Minibinder variants against the RelE toxin

The target is the addiction module toxin RelE from Nitrospirota: MPSSKYRVRLLSIAEQDLEDLLSYVAAENPRAATELLDQIEARLEALQSHPFAGRVPHNPKLTALGYRVLVIDNYLIFYKVKSTVVLIYRILHGARDILHLLSE

The starting design is an 89-residue minibinder: SKKEEILLKLAEKGYVISPEELEKISEENKEEAEAEMKEEDNEEESITERFLKVARAFLEYAEKEYGGEGKLKPEENEKLFKKFLKELL

Predicted complex (target, then binder):
């Protein structure tokens, strides 16, 4: 089958999310922030060829809105595929406190 | 991984962001989303690509200058990062 490349675009709110999380991480460890950006960029690049790689949420309202979710380490990327564009809506840290409890 | 599956389950239950907030965000950003869908991609870099390049350049600079030798205070780093990005976007 022919594969079309999708364009990946961050909405302004997702750019703010990324700025905030990178600033937070870089304040303690600039190298860790660079590594996180590497992971995010690699996943966004993969969406150009595999836009449906993210998981479809079980909540029917979110599914009807077209949301998909990628997991990167402890971070979640919420996005939608519309036409030939992948739109990134949010980039959020997962439930860190809950994950800490589960890892004990 | 098991950790990733648990995180996804918690996110779907609203522990990271509620479904109602995501619905609201979808509605509030509808015009921007439509504009991004219609933006033509030509030989020039997109705004998103420029944003990511600038963020990388700043972080690589910070890693070289402060990675193992010194650290910025959280407030100082956040101000510089936001200012750096805004001047280039």
């Amino acid at each position: 089958m022919p594969s079309s490349k999708y364009r990946v675009r961050l909405l302004s709110i997702a750019e703010q999310d990324l700025e905030d999380l990178l600033s937070y991480v870089a304040a303690e460890n600039p190298r860790a922030a660079t590594e996180l950006l590497d992971q995010i960029e690699a996943r966004l690049e993969a969406l150009q060829s595999h836009p449906f790689a993210g998981r479809v949420p079980h909540n029917p309202k979110l599914t009807a809105l077209g949301y998909r979710v990628l997991v990167i380490d402890n971070y979640l990327i919420f996005y939608k595929v519309k036409s030939t564009v992948v739109l990134i809506y949010r980039i959020l840290h997962g439930a860190r406190d809950i994950l800490h409890l589960l890892s004990e | 991984s098991k950790k990733e599956e648990i995180l996804l389950k918690l996110a779907e239950k609203g522990y990271v962001i509620s479904p109602e907030e995501l619905e609201k965000i979808s509605e509030e950003n509808k015009e921007e989303a439509e504009a991004e869908m219609k933006e033509e991609d030509n030989e020039e870099e997109s705004i998103t690509e420029r944003f990511l390049k600038v963020a990388r350049a700043f972080l690589e600079y910070a890693e070289k200058e402060y990675g193992g030798e010194g650290k910025l205070k959280p407030e100082e780093n956040e101000k510089l990062f936001k200012k750096f990005l805004k001047e280039l976007l």

The site spans both the strands and the helices of RelE. Binder helix 1, the following loop and helix 2 cover a surface where target Leu11, Tyr67, Leu76, Phe78 and Leu92 lie among basic side chains. Binder helices 3 and 4 meet the target's helices between Glu15 and Glu41. All structures and binding outcomes here are predictions, with no experimental measurements behind them.

1. With arginine in place of Leu59 and leucine in place of Ala62, both in binder helix 3, affinity will probably stay about level. Leu59 lies against target Leu22, Ala33, Thr34 and Leu37; arginine keeps only Thr34 of these but forms a salt bridge to Asp38. Position 62 touches target Pro30 either way. The new charge pair may offset the lost nonpolar contact. The starting design remains the running best.

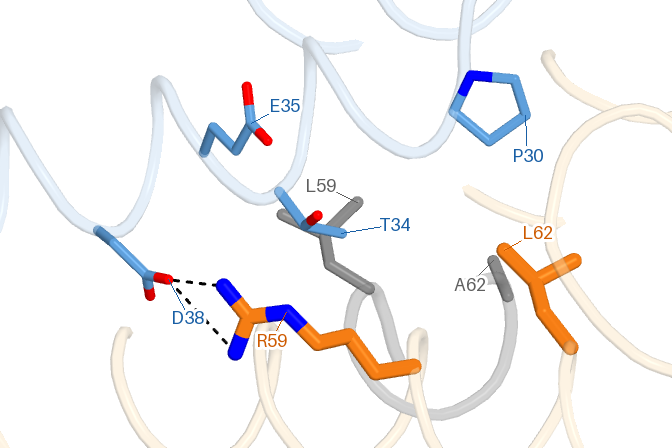
Arginine in place of Leu59 and leucine in place of Ala62 near target Pro30, Thr34 and Asp38, with the old binder laid onto the new pose, old side chains gray, new ones orange and target residues blue. These views use one predicted model apiece and draw its polar contacts as dashes; some don't hold up in repeat predictions, and the text doesn't count them.

2. Once binder helix 2 has threonine in place of Pro19 and leucine in place of Glu36, the predicted interaction strengthens greatly. Thr19 hydrogen-bonds to target Asn59, which proline only touches, and adds Lys61 while keeping Leu62. Leu36 gives up a salt bridge to target Arg9 but stays against it and Leu87, and reaches Leu11. The hydrogen bond, the better match to a leucine patch, or both could be responsible. Both mutations are carried forward.

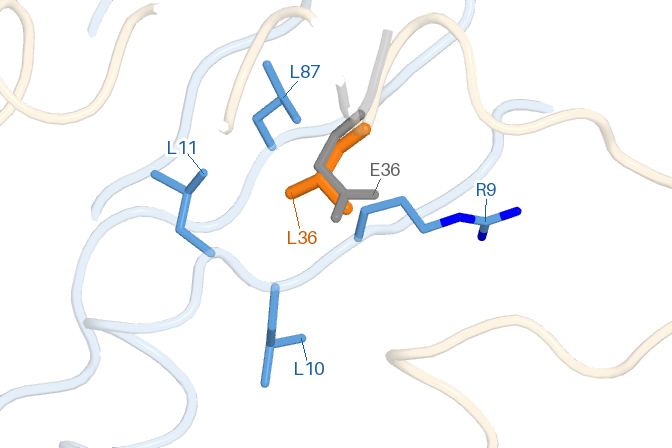
Leucine in place of Glu36, beside target Arg9, Leu11 and Leu87.

3. Isoleucine in place of Glu40 in a binder loop, with histidine in place of Leu52 in helix 3, is predicted to weaken binding sharply. Position 40 moves from the fringe of target Arg7 to Leu11 and Leu87, and position 52 leaves target Glu41 for Leu101 and Leu102. The binder adopts a different pose, so these contacts cannot be read as local gains. Neither mutation is kept.

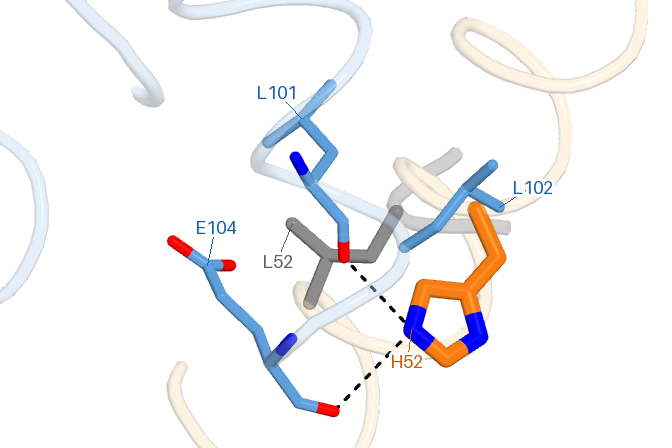
Histidine in place of Leu52 near target Leu101 and Leu102, with the old binder laid onto the new pose.

4. With tyrosine in place of Ser26 and leucine in place of Glu32 in binder helix 2, affinity will probably fall steeply. In the running best, Ser26 hydrogen-bonds to target Lys80, and Glu32 to the side chain and backbone of target Ser12. The variant cannot be placed reliably, so its contacts are unknown. Leucine's side chain cannot form those bonds and tyrosine may be too bulky, but either explanation is tentative. The pair is dropped.

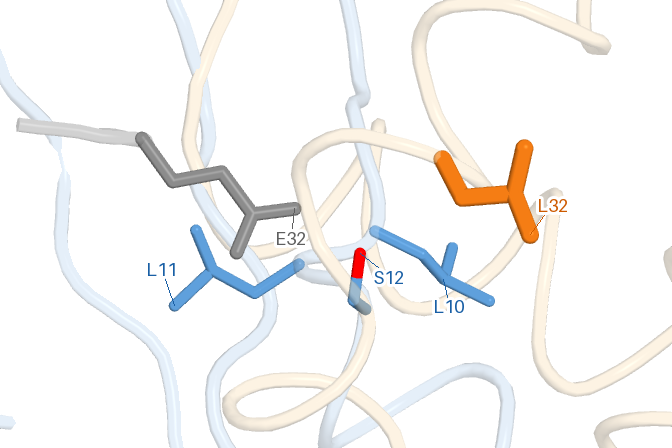
Leucine in place of Glu32 near target Leu11 and Ser12, with the variant laid onto the earlier pose.

5. Once the binder has alanine in place of Leu22 in helix 2 and tyrosine in place of Ser46 in a loop, the modelled interaction becomes much weaker. Ala22 retains the contact and backbone hydrogen bond with target Tyr67 but no longer reaches Leu62 or Phe78, probably leaving a hydrophobic gap. Tyr46 loses serine's contact with target Arg9 and only grazes Tyr6, Arg7 and Gln48. Either loss could matter, and the running best stands.

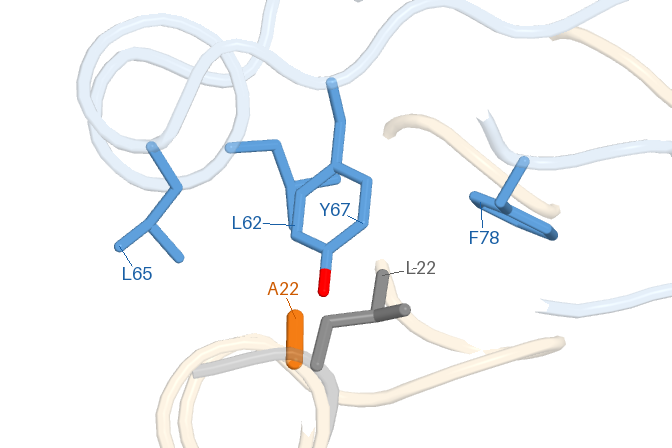
Alanine in place of binder Leu22, among target Leu62, Tyr67 and Phe78.

6. Arginine in place of Lys73, in the binder loop before helix 4, leaves predicted binding much as it is. Both side chains are positive and merely brush target Ala27, so the interface sees little difference. Lys73 stays.

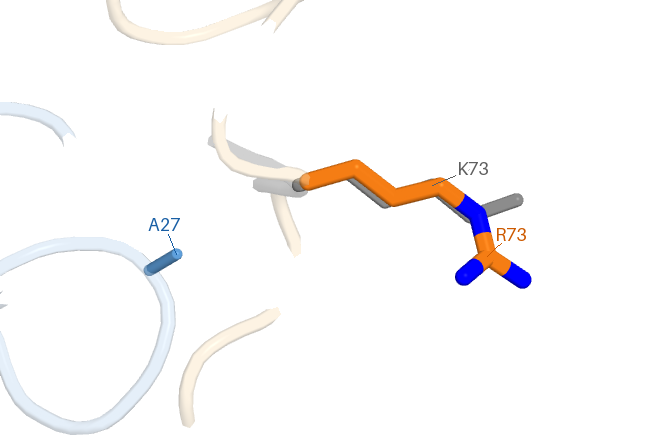
Arginine in place of Lys73, near target Ala27.

7. With valine in place of Ala62 in binder helix 3, affinity will probably increase. Alanine makes no consistent target contact in the running best, whereas valine rests on Pro30. A slightly larger nonpolar group plausibly closes the gap to the proline ring; binder Glu78 also gains contacts with target Gln16 and Glu19. Leucine reaches Pro30 in variant 1 too, but Arg59 obscures its effect there. Val62 joins the running best.

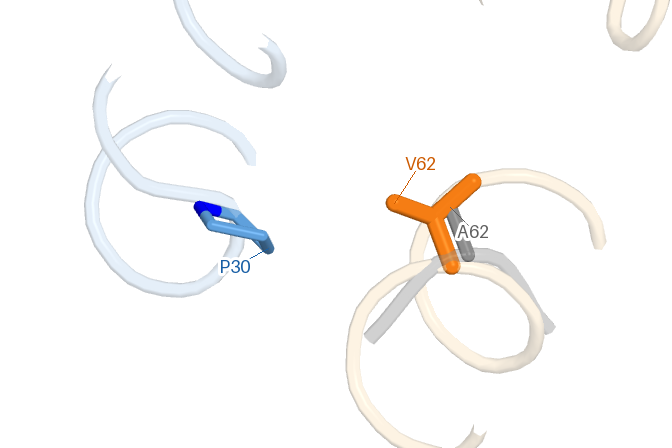
Valine in place of Ala62, beside target Pro30.

8. Once the binder has lysine in place of Val16 in its first loop and glutamate in place of Lys79 in helix 4, the predicted interaction weakens. Valine sits against target Leu76, Leu92 and Gly94, while lysine only skims Asp97, and binder helix 1 loses contacts as well. Position 79 has no lasting target contact in either form, so a charge at the hydrophobic site of Val16 is the likelier cause. Neither mutation is kept.

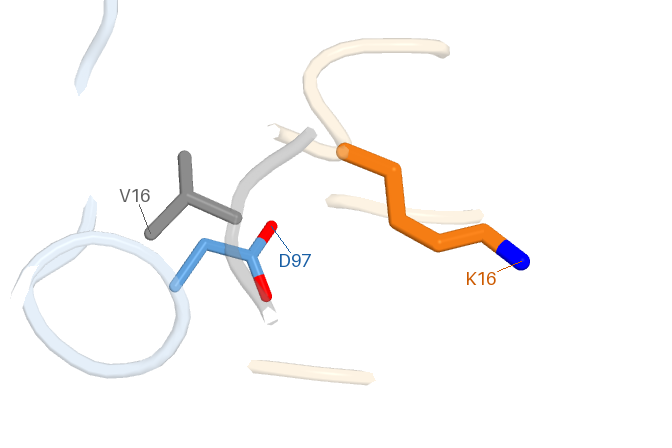
Lysine in place of Val16 near target Asp97, with the old binder laid onto the new pose.

9. Arginine in place of Ile47 in binder helix 3, with lysine in place of Glu78 in helix 4, is predicted to strengthen binding. Ile47 hardly reaches target Glu15, but arginine forms a salt bridge with it. Glu78 hydrogen-bonds to target Gln16 yet lies near the like charges of Glu19 and Asp20; Lys78 instead pairs with Asp20 and makes a backbone hydrogen bond to Ser23. Both mutations appear to suit this acidic helix, and they are carried forward together.

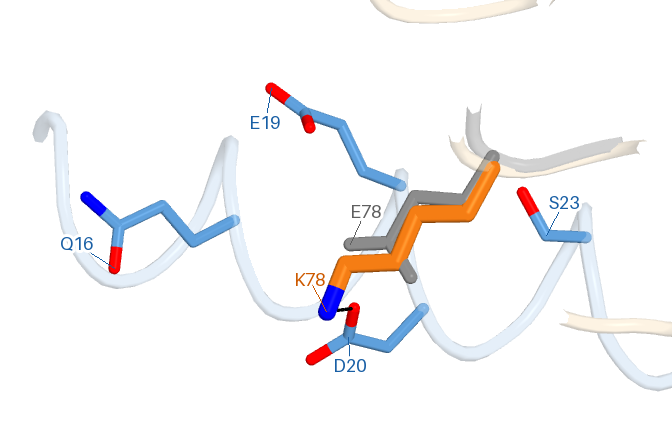
Lysine in place of Glu78, with target Gln16, Glu19, Asp20 and Ser23.

10. With aspartate in place of Glu23 in binder helix 2 and glutamate in place of Phe81 in helix 4, affinity will probably decrease. Position 23 keeps its contact with target Leu65. Phe81 covers target Glu19 and Leu22, whereas Glu81 holds neither, and binder Pro74 loses target Tyr24 and Ala27. Trading a ring for a negative charge beside Glu19 seems the main cost. The running best is unchanged.

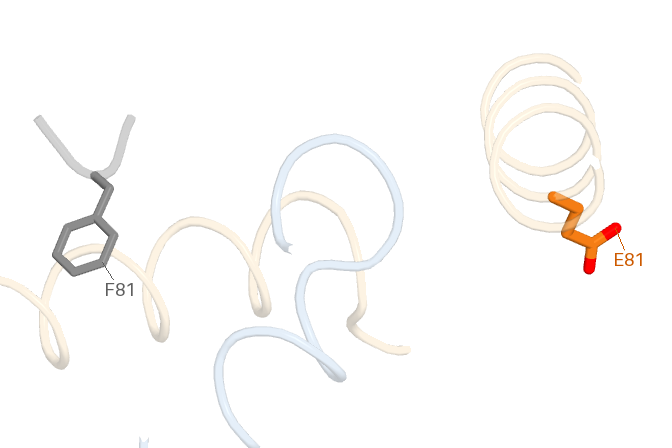
Glutamate in place of Phe81, with the old binder laid onto the new pose and no target residue close enough to draw.

11. Once the binder has valine in place of Ile17 in its first loop and histidine in place of Phe58 in helix 3, the computed interaction weakens greatly. Val17 keeps target Phe78 and Leu92 but loses Arg90. Phe58 only grazes target Ser23, and histidine finds no stable partner. These modest differences do not explain so large a drop, though Phe58 might support the binder's own fold. Both mutations are discarded.

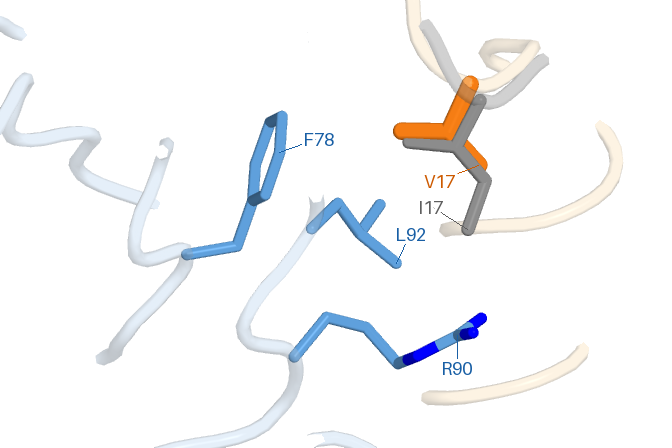
Valine in place of Ile17, beside target Phe78, Arg90 and Leu92.

12. Asparagine in place of Arg47 in binder helix 3, with histidine in place of Pro74 in helix 4, leaves expected binding about the same. Asn47 loses the salt bridge to target Glu15. His74 keeps target Tyr24, exchanges Ala27 for Ser23 and hydrogen-bonds to Asp20. Gain and loss may cancel, or both may be small. Arg47 and Pro74 stay.

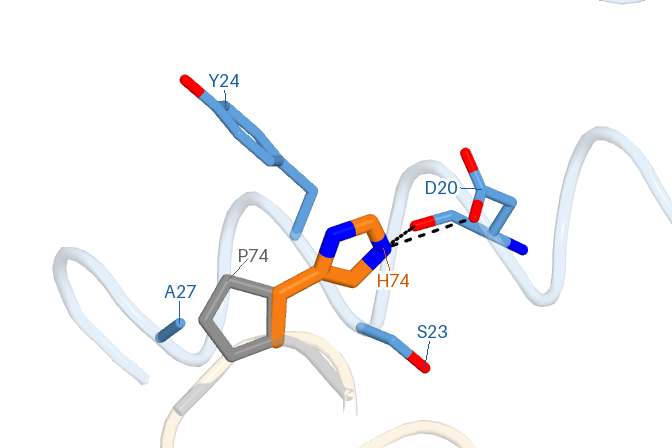
Histidine in place of Pro74, with target Asp20, Ser23, Tyr24 and Ala27.

13. With histidine in place of Phe81 in binder helix 4, affinity will probably drop. The smaller, more polar ring still meets target Glu19 but loses Leu22, and binder Pro74 again parts from target Tyr24 and Ala27. This lone mutation supports the inference from variant 10 that position 81 needs a hydrophobic group able to reach target Leu22. Phe81 is retained.

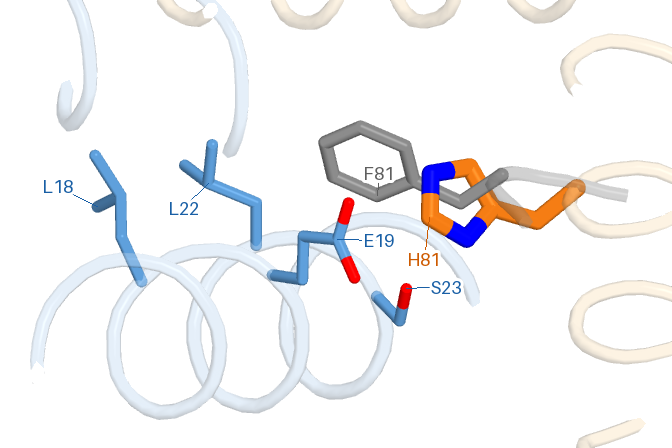
Histidine in place of Phe81, near target Leu18, Glu19 and Leu22.

14. Once arginine is introduced in place of Glu40, in the binder loop after helix 2, the predicted interaction persists largely unaltered. Either residue makes only glancing contact with target Arg7, probably too little for the charge reversal to count. Glu40 stays.

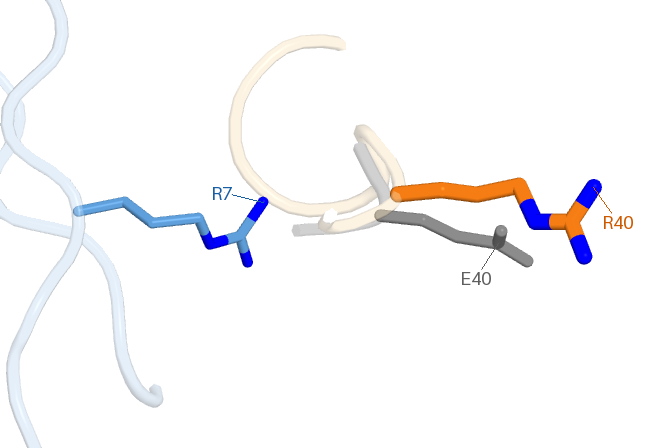
Arginine in place of Glu40, near target Arg7.

15. Valine in place of Tyr15 in the binder's first loop, with aspartate in place of Ser26 in helix 2, is predicted to leave binding roughly as it is. Val15 loses the contact with target Leu101. Asp26 turns the hydrogen bond with target Lys80 into a salt bridge and touches Leu65 instead of Tyr67. A small polar residue seems acceptable there, although the two mutations could mask each other. Neither is kept.

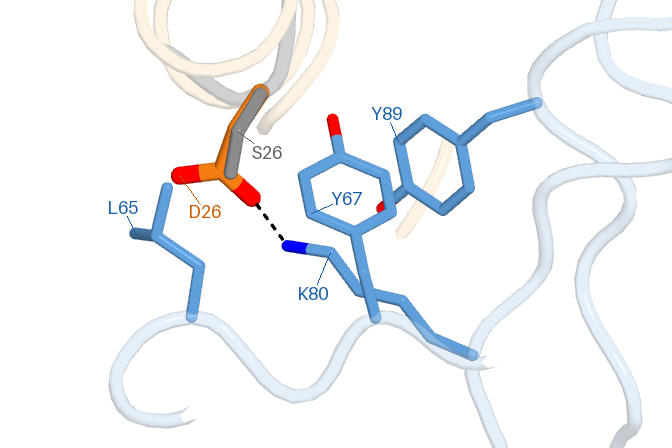
Aspartate in place of Ser26, with target Leu65, Tyr67 and Lys80.

16. With alanine in place of Glu12 in binder helix 1, affinity will probably hold about steady. Alanine loses target Pro57 and the hydrogen bond to the His58 backbone, but it still touches His58 and bonds through its own backbone to Asn59. The glutamate side chain apparently adds little on balance. The running best stands.

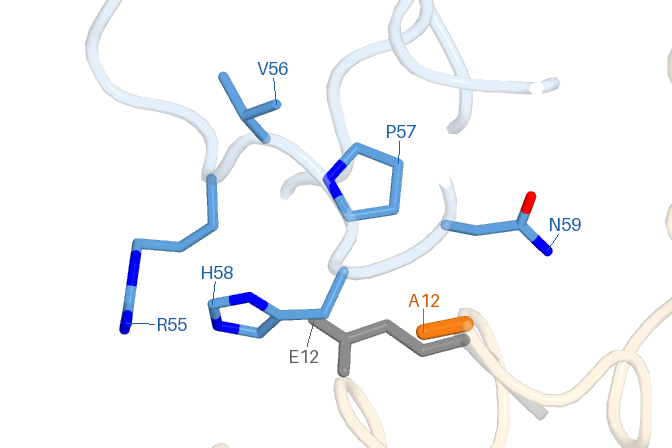
Alanine in place of Glu12, beside target Pro57, His58 and Asn59.

17. Once phenylalanine is introduced in place of Tyr15 in the binder's first loop, the modelled interaction is essentially unchanged. Without its hydroxyl, the ring leaves target Leu101 and just brushes Ile98. As in variant 15, the Leu101 contact looks dispensable. Tyr15 stays.

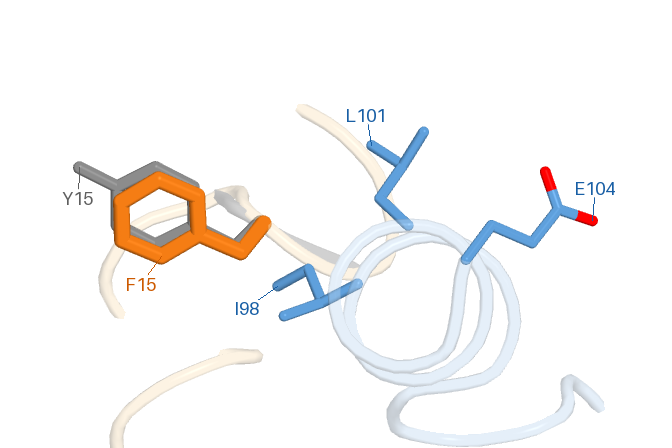
Phenylalanine in place of Tyr15, near target Ile98 and Leu101.

18. Glycine in place of Val16 in the binder's first loop, with tryptophan in place of Ala33 in helix 2, is predicted to weaken binding severely. Glycine gives up target Leu76 and Leu92 for a faint contact with His93, and binder helix 1 again loses contacts. Trp33 lies against target Lys82 and Leu87, where alanine scarcely reaches the surface. The parallel with variant 8 points to the missing valine, though tryptophan's bulk may contribute. Neither mutation is kept.

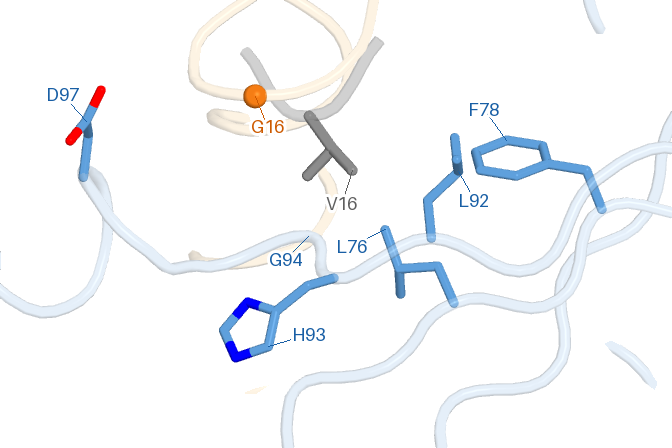
Glycine in place of Val16, with target Leu76, Leu92 and His93.

The best design overall is variant 9, which carries Thr19, Leu36, Arg47, Val62 and Lys78 and is predicted to bind far better than the start: SKKEEILLKLAEKGYVISTEELEKISEENKEEAEALMKEEDNEEESRTERFLKVARAFLEYVEKEYGGEGKLKPEENKKLFKKFLKELL

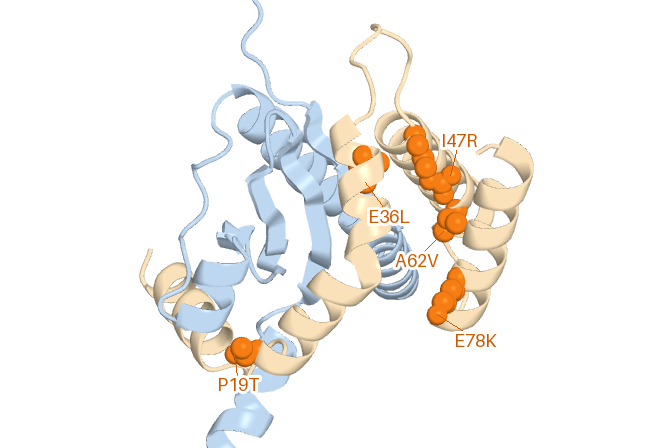
The whole final complex, with the target pale blue, the binder pale orange and side chains that differ from the start as orange spheres.

The predictions favor a binder that keeps the target's hydrophobic patches covered. On the strand side, that means nonpolar side chains the size of binder Val16, Ile17 and Leu22 over target Leu76, Phe78, Leu92 and Leu62, although the evidence for each comes from paired mutations. On the helical side, single mutations support binder Phe81 against target Leu22 and binder Val62 against target Pro30.

Around these patches, the predictions favor chemistry matched to the local surface. Binder Thr19 and Leu36 are favored as a pair, offering a hydrogen bond to target Asn59 and nonpolar contact with Leu11 and Leu87. So are the positive charges of binder Arg47 and Lys78, which face target Glu15 and Asp20. A small polar residue at binder position 26 and a hydrogen-bonding one at 32 look prudent, while positions 12, 15, 40 and 73 tolerate the single mutations tried.

The predictions argue against lysine or glycine at binder position 16, a polar or acidic residue at 81, and shorter side chains at 17 or 22. They also call for caution with histidine at 52 or 58, each of which appears in a pair with much weaker computed binding.